Editing a nanobody against a TnsA endonuclease domain protein

The target was a TnsA endonuclease N-terminal domain-containing protein from Hyphomicrobiales, possibly one domain of it, with this sequence: MVTGHGEHVPDFWMRDTDGVSWLLDAPDRKLSCNPEVLLDAALAEGRRYRLVDSSEIYDGFRLRNAKDLLRYSGHNASLGDRVRLLSALEEHGSLPFADCLRAIHETQPVAALASLILHGFVEVELDDGLIGPETMVRRIRA

The starting binder was a nanobody (VHH) of 113 residues: DVQLVESGGGLVQPGGSLRLSCAASESSESLRRMAWYRQGPGEQRELVAVILSNSRTEYADSVKGRFTISRDNAKNMVYLLMSNLRPEDTAVYYCNRIEGEPWGQGTQVTVSS

Computed backbone of the complex, before any changes:
Amino acid sequence: MVTGHGEHVPDFWMRDTDGVSWLLDAPDRKLSCNPEVLLDAALAEGRRYRLVDSSEIYDGFRLRNAKDLLRYSGHNASLGDRVRLLSALEEHGSLPFADCLRAIHETQPVAALASLILHGFVEVELDDGLIGPETMVRRIRA
Amino acid sequence: DVQLVESGGGLVQPGGSLRLSCAASESSESLRRMAWYRQGPGEQRELVAVILSNSRTEYADSVKGRFTISRDNAKNMVYLLMSNLRPEDTAVYYCNRIEGEPWGQGTQVTVSS
Repeated sequence: MVTGHGEHVPDFWMRDTDGVSWLLDAPDRKLSCNPEVLLDAALAEGRRYRLVDSSEIYDGFRLRNAKDLLRYSGHNASLGDRVRLLSALEEHGSLPFADCLRAIHETQPVAALASLILHGFVEVELDDGLIGPETMVRRIRA
Repeated sequence: DVQLVESGGGLVQPGGSLRLSCAASESSESLRRMAWYRQGPGEQRELVAVILSNSRTEYADSVKGRFTISRDNAKNMVYLLMSNLRPEDTAVYYCNRIEGEPWGQGTQVTVSS
């Protein structure tokens, strides 16, 4: 990508489970410009930019996904919403996150689904990308 | 149409137990997910316990650990075993398919000393 300070070639490229392209630099990379300049240049190309620290290399996306879910730790999904979601997953095996939101009728859909994940009723993959509309949700087998 | 008839209610002391029964007039695909609801005096009907088509169960927090839903498909019966009953469990109890209509007469459970 090209900036006002010259061309920058990122250390890595990846695509998350939502199809979003990421341009990434390793934690020990010496940067010739402010990371915010690199972020803006990536956005101009329809991509995202991050400077990865060493802990993220070993955790993948798990910590960020867990932090995002924990914002809803105080929410309680109704029994009706829980049963509706579990019934849908019984029929389909798994569903995209966006489709699971349509099963939530009595409370805030995102908060309820996040709460159901946190309380162990359903699960999502936390390591392969950021949670988004296409993230697959599965019932947790007892 | 399949008819559902509730029975087994009564007067019981706190800490006591009751088993409610729900008889279906015939088997039906529409009855593979069944539920017990209850309605207390002046309250809205609330979902209490559910049995899913794979026989997994789900409960309202207020009854979890005290109530057990079960079924016998050969007899077209659904049961609710209620134990450690409390005065707040006093209600008319109804069985139905999940989000189904119409409602039967229900069976009265009264928990009082």

The site was a largely helical patch of the target, comprising Leu79, Gly80, Arg82, Val83, Arg84, Leu86, Ser87, Glu90 and Glu91, together with the loop residues Glu106, Phe121, Arg139, Ile140 and Ala142. Numbering runs sequentially along each chain and follows no antibody scheme. Every structure and outcome here was computed, and none was measured.

Each trial edited the best nanobody so far, called the parent. The first parent was the starting design, which could not be placed reliably on the target.

Trial 1 made the edit Arg32→Ser in CDR1, which was predicted to be harmful to binding. It replaced a long, positively charged side chain with a small polar one. Neither version settled into a dependable position on the target, so no contacts could explain the decline. The edit was dropped.

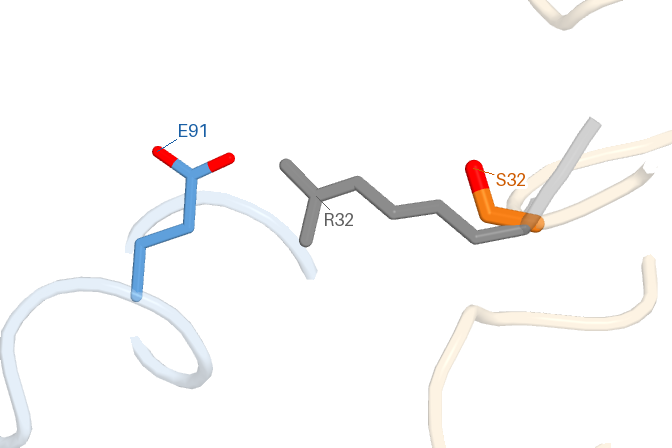
Arg32→Ser near the target's Glu91, with the old side chain in gray, the new one in orange and target residues in blue. The close-ups each come from a single predicted structure, whose polar contacts are dashed; only those that persist from model to model count as bonds in the text.

Trial 2 combined Asn54→His/Glu58→Asn/Glu99→Trp, and predicted binding strength was lower than for the parent. The first two edits lay in CDR2 and the third in CDR3. Together they removed two negative charges and added two rings, but the placement remained uncertain and no single edit could be blamed. The starting design stayed the parent.

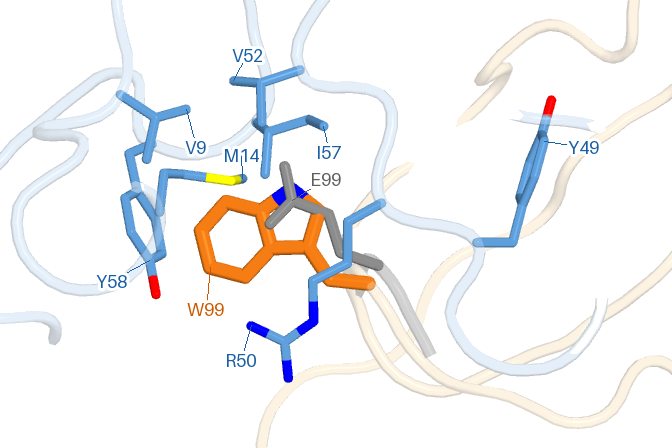
Glu99→Trp, with the old binder laid onto the new pose and the target's Val9, Met14, Tyr49, Arg50, Val52, Ile57 and Tyr58 drawn.

In trial 3, the Ile98→Phe variant was predicted to perform far better than the parent. With this one CDR3 edit the nanobody took up a well-defined position, its new ring resting against the target's Gly80 and Val83. Glycine has no side chain, so it leaves an open patch on a helix, here with a hydrophobic valine one turn away. A flat ring probably covered that patch better than branched isoleucine could. This variant became the parent.

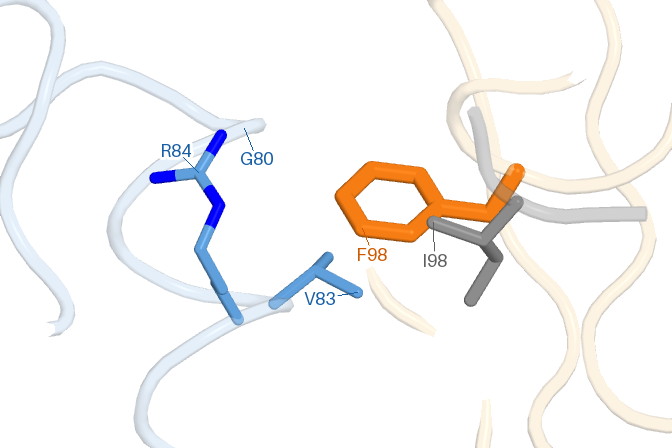
Ile98→Phe beside the target's Gly80, Val83 and Arg84.

In trial 4, Leu52→Phe in CDR2 was predicted to leave binding about unchanged. The leucine had only grazed the target's Val83, Ser87 and Arg139, whereas the phenylalanine sat firmly against Val83 and Ser87. There was evidently room for a ring, but the closer contact brought no clear benefit, and Leu52 was kept.

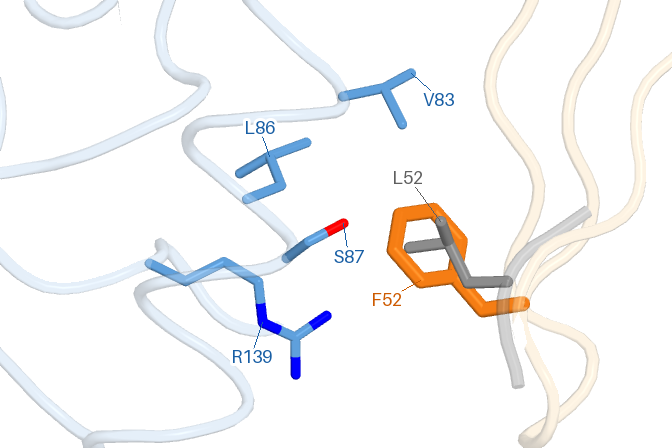
Leu52→Phe with the target's Val83, Leu86, Ser87 and Arg139.

Trial 5 introduced Arg33→Asn/Ser53→Asn/Tyr59→Val, a set predicted to be beneficial for binding. In CDR1, Asn33 preserved the hydrogen bond that arginine had made to the target's Ser87, though it gave up the accompanying packing. In CDR2, Asn53 brushed the target's Glu90, where serine had made no lasting contact. Val59 retained the hydrogen bond to the target's Arg82, which came from the nanobody's backbone and so did not require tyrosine. Elsewhere, the nanobody's Arg56 stopped leaning on the target's Arg139.

These small shifts did not clearly explain the gain. Removing a positive charge may have helped near an arginine-rich site, but no edit was tested alone. All three were carried forward.

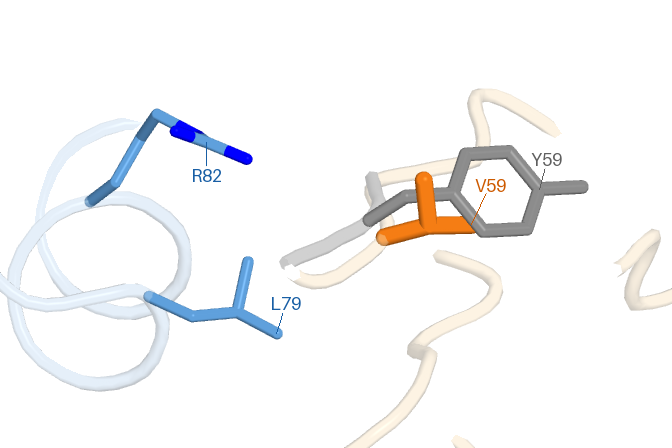
Tyr59→Val next to the target's Leu79 and Arg82.

With Phe98→Thr in trial 6, predicted binding strength fell far below the parent's. In the parent, the ring lay across the target's Gly80, Val83 and Arg84, and with threonine the nanobody no longer had a reliable placement. A short, partly polar side chain presumably could not cover that surface, which suggested that the ring anchored the complex. Phe98 stayed.

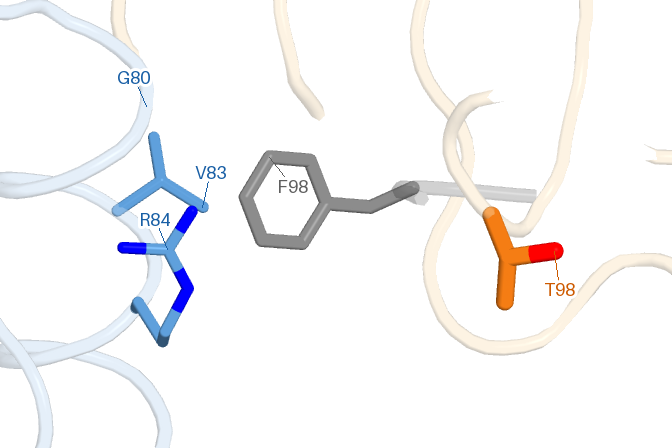
Phe98→Thr by the target's Gly80, Val83 and Arg84, with the variant laid onto the earlier design's pose.

In trial 7, the Asn54→Ser variant was expected to bind better than the parent. In CDR2, Asn54 had pressed against the target's Glu90 and hydrogen-bonded to it through the nanobody's backbone. Ser54 bonded to Glu90 through its side chain instead, and the nanobody's Leu52 now also rested against that glutamate. A hydroxyl is a good donor for a carboxylate, and serine's small size may have let the loop settle more comfortably. The variant became the new parent.

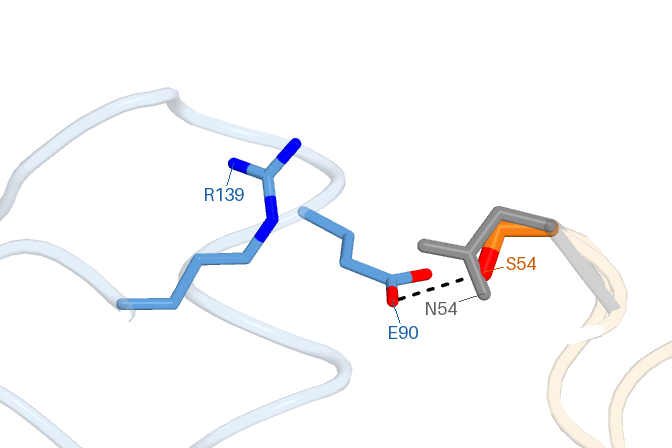
Asn54→Ser with the target's Glu90 and Arg139.

In trial 8, Phe98→Leu was predicted to weaken binding. Leucine held on to the target's Val83 but lost the ring's contacts with Gly80 and Arg84. The nanobody's Leu52 gained contact with the target's Leu86, which did not make up the difference. Hydrophobic character alone therefore seemed insufficient at position 98, where the breadth of the ring probably mattered too. The parent was retained.

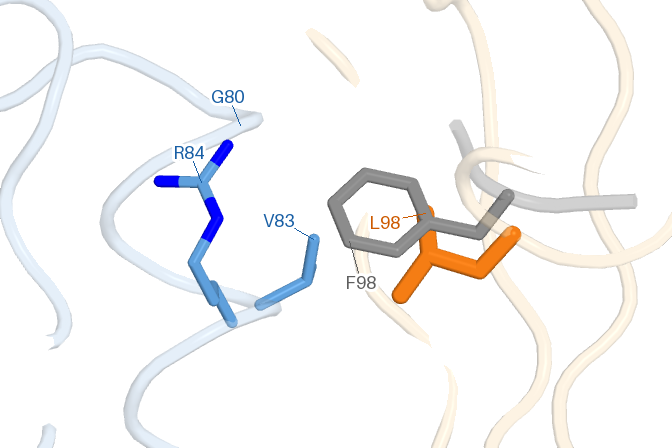
Phe98→Leu beside the target's Gly80, Val83 and Arg84.

Trial 9 tested Glu99→Tyr in CDR3, and the prediction was that it was very harmful to binding. Glu99 had formed a salt bridge with the target's Arg84, while also lying near the like-charged Glu106 of the target. Tyrosine removed both the attraction and the possible repulsion, and the model could no longer position the nanobody with confidence. The salt bridge was apparently worth more than the repulsion cost, although the ring's bulk may also have interfered. Glu99 was kept.

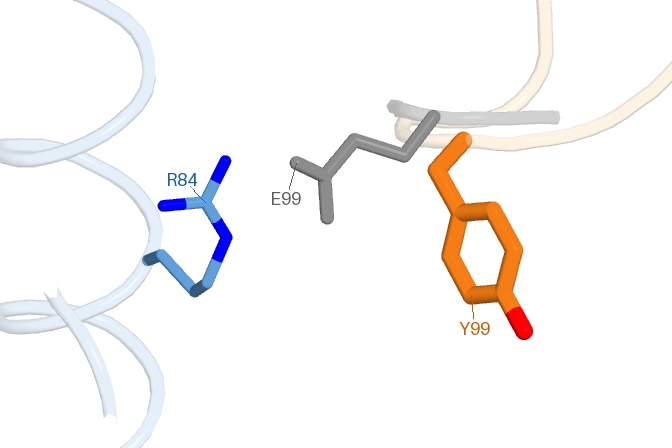
Glu99→Tyr near the target's Arg84, with the variant laid onto the earlier design's pose.

For Leu52→Arg/Glu58→Asp/Phe98→Leu in trial 10, computed binding strength was far lower than for the parent, and the variant had no dependable placement. In the parent, Leu52 lay against the target's Glu90, and Glu58 in CDR2 formed a salt bridge with the target's Arg82 while touching Val83 and Leu86. Leucine at 98 had cost less on its own, so the CDR2 edits probably added to the damage. Aspartate may have been too short, or arginine poorly accommodated, but the trial could not separate the two. None of the edits was kept.

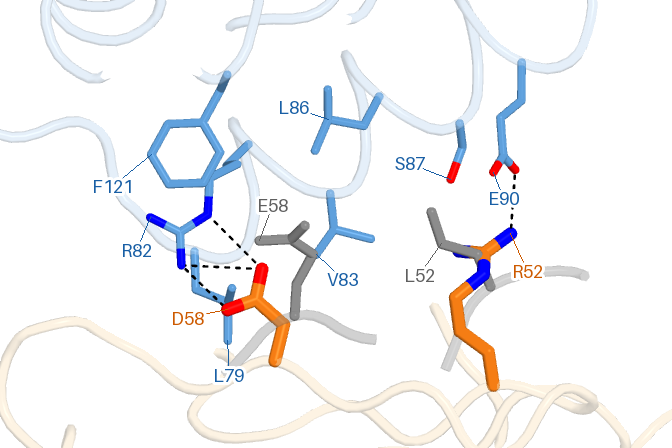
Glu58→Asp and Leu52→Arg with the target's Leu79, Arg82, Val83, Leu86, Ser87, Glu90 and Phe121.

In trial 11, the Asn53→Ser/Phe98→Ile/Glu99→Asp variant was predicted to perform worse than the parent. Ser53 made a hydrogen bond to the target's Glu90, whereas Asn53 had no steady contact in this parent, and Asp99 maintained the salt bridge to the target's Arg84 without sitting close to Glu106. The nanobody's Leu52 also reached the target's Leu86, and the backbone of its Ser54 bonded to Glu90. Ile98, however, touched only the target's Val83. Given the earlier results at 98, the missing ring was the likeliest cause, though it was not isolated here. The parent stood.

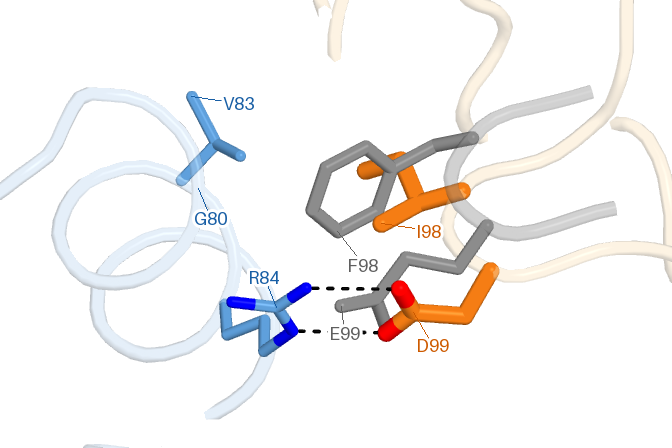
Phe98→Ile and Glu99→Asp with the target's Gly80, Val83 and Arg84.

In trial 12, Leu52→Ile was predicted to weaken binding sharply. The side chain left the target's Glu90 and lay against Val83 and Ser87. Phenylalanine had made those same contacts without penalty in an earlier parent, so the contacts alone did not explain the loss. Unlike leucine and phenylalanine, isoleucine branches right next to the backbone, which may have disturbed the shape of CDR2. Leu52 remained.

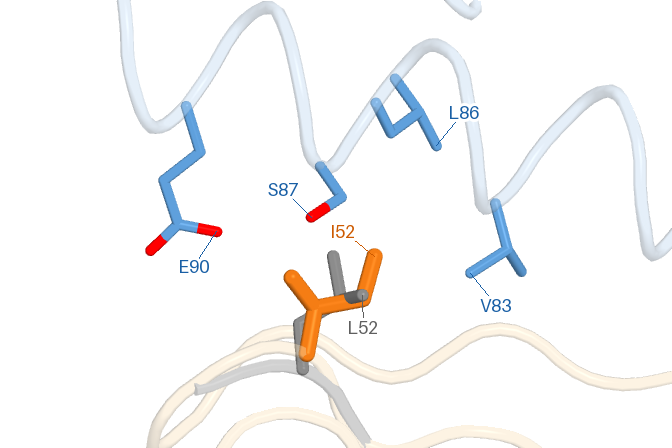
Leu52→Ile among the target's Val83, Leu86, Ser87 and Glu90.

Trial 13 made the edit Ser54→Thr, which the model judged detrimental to binding. Threonine kept the hydrogen bond to the target's Glu90 and also pressed against that residue. Asparagine had pressed against it as well, and both fared worse than serine. One reading is that this position suited a small donor, with extra bulk crowding the glutamate. Ser54 was retained.

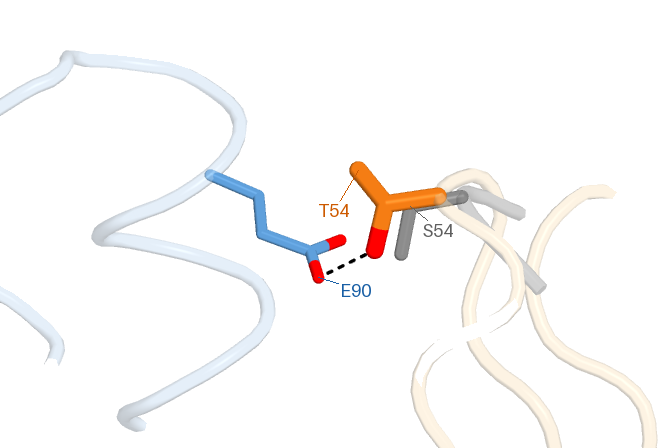
Ser54→Thr beside the target's Glu90.

With Glu58→Val in trial 14, expected binding strength was much lower than for the parent. Valine touched the target's Leu79 and Val83, but the salt bridge to Arg82 and the contact with Leu86 were gone. The nanobody's Val59 also lost its backbone hydrogen bond to Arg82, and its Arg56 came away from Leu86. Glutamate probably served two purposes, with its carbon stem lying on hydrophobic residues and its charged tip holding the arginine for the neighboring backbone. The edit was discarded.

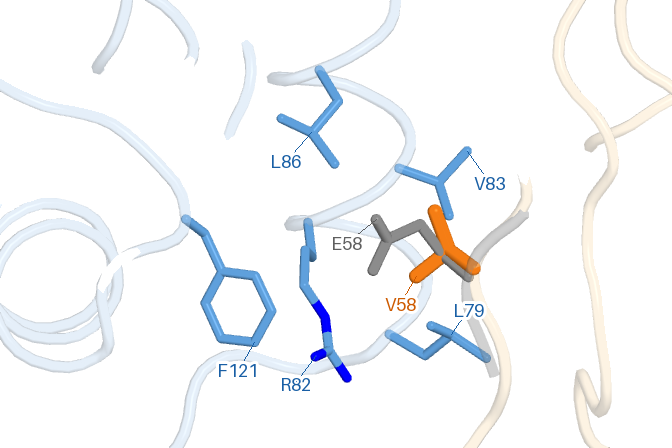
Glu58→Val with the target's Leu79, Arg82, Val83, Leu86 and Phe121.

In trial 15, the Phe98→Gln variant was predicted to do far worse than the parent. Glutamine reached the target's Val83 but not Gly80 or Arg84. The nanobody's Glu99 no longer sat near the target's Glu106, yet any relief from repulsion was outweighed. Leucine had kept the same Val83 contact at a smaller cost, suggesting that polarity added a penalty beyond the loss of the ring. Phe98 was kept.

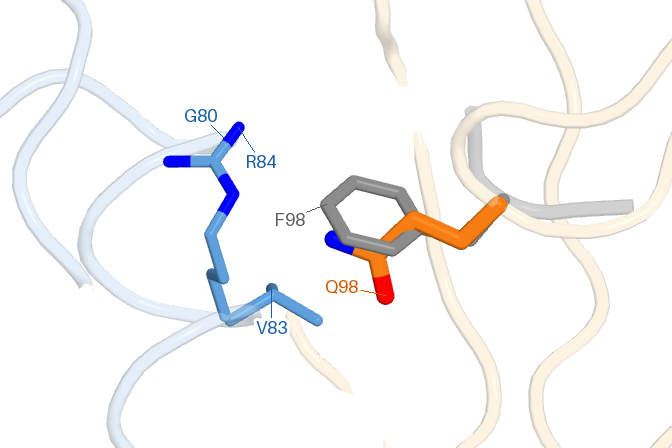
Phe98→Gln by the target's Gly80, Val83 and Arg84.

In trial 16, Glu58→Trp was predicted to weaken binding greatly. No trustworthy placement remained, in contrast to the parent, where glutamate engaged the target's Arg82, Val83 and Leu86. Like valine, tryptophan could not form the salt bridge, and its large ring system may also have been hard to fit. Hydrophobic neighbors were thus a poor guide to what this position needed, and Glu58 stayed.

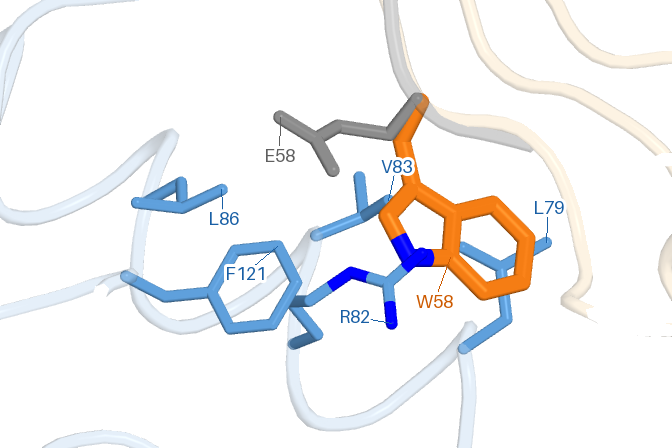
Glu58→Trp with the target's Leu79, Arg82, Val83, Leu86 and Phe121, the variant laid onto the earlier design's pose.

Trial 17 combined Asn33→His/Leu52→Phe/Arg56→Thr, which was predicted to be harmful to binding. His33 preserved the hydrogen bond to the target's Ser87, and Phe52 kept contact with Glu90 while spreading over Val83, Leu86 and Ser87. In CDR2, Arg56 had lain along the target's Leu86 and hydrogen-bonded to the backbone of Ile140, whereas Thr56 only skimmed Glu90 and Arg139. The loss of arginine's reach was a plausible cause, but the edits were not separated. The parent was unchanged.

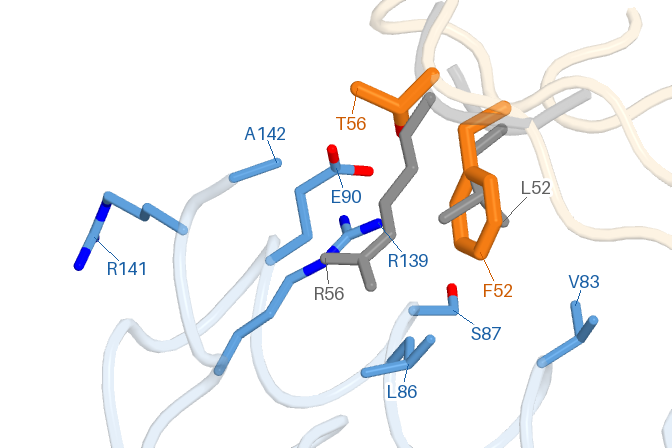
Leu52→Phe and Arg56→Thr with the target's Val83, Leu86, Ser87, Glu90, Arg139, Arg141 and Ala142.

The best design overall came from trial 7 and carried Arg33→Asn/Ser53→Asn/Asn54→Ser/Tyr59→Val/Ile98→Phe. It had a confidently modelled interface and was predicted to bind far better than the starting design.

Its sequence was: DVQLVESGGGLVQPGGSLRLSCAASESSESLRNMAWYRQGPGEQRELVAVILNSSRTEVADSVKGRFTISRDNAKNMVYLLMSNLRPEDTAVYYCNRFEGEPWGQGTQVTVSS

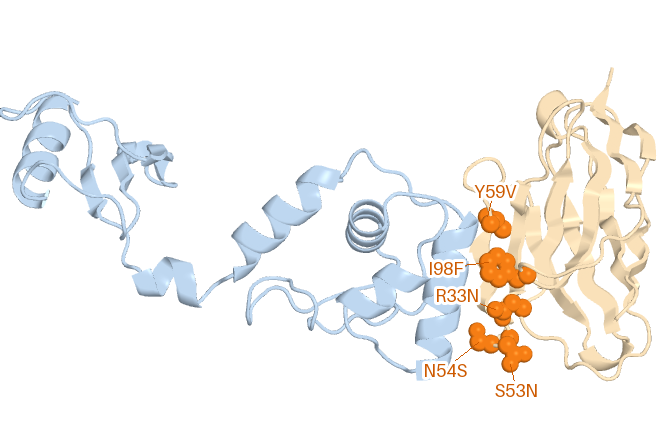
The whole final complex, with the target in pale blue, the binder in pale orange and the side chains that differ from the start as orange spheres.

For this target, the predictions favored a binder that covers the helix around Val83 and pairs with the charges flanking it. The clearest preferences were for phenylalanine at nanobody position 98, spanning the target's Gly80, Val83 and Arg84, and for acidic side chains facing the target's arginines: Glu58 for Arg82 and Glu99 for Arg84. Aspartate also made the salt bridge from 99, but was seen only within a set predicted to bind worse.

Around that core, the predictions favored a small serine at 54 to donate a hydrogen bond to the target's Glu90, and leucine at 52, where phenylalanine was tolerated in an earlier parent. Supporting contacts, never tested by single edits, came from a hydrogen-bonding residue at 33 facing the target's Ser87, Arg56 reaching the target's Leu86 and Ile140, and the backbone at 59 meeting Arg82. The nanobody's framework Leu47 and CDR2 Val50 lay against the target's Leu79 and Val83, respectively.

The predictions argued against smaller or polar side chains at 98, hydrophobic or aromatic replacements for the acids at 58 and 99, isoleucine at 52 and extra bulk at 54. Added packing did not reliably improve predicted binding, and it never compensated for losing the ring or a salt bridge.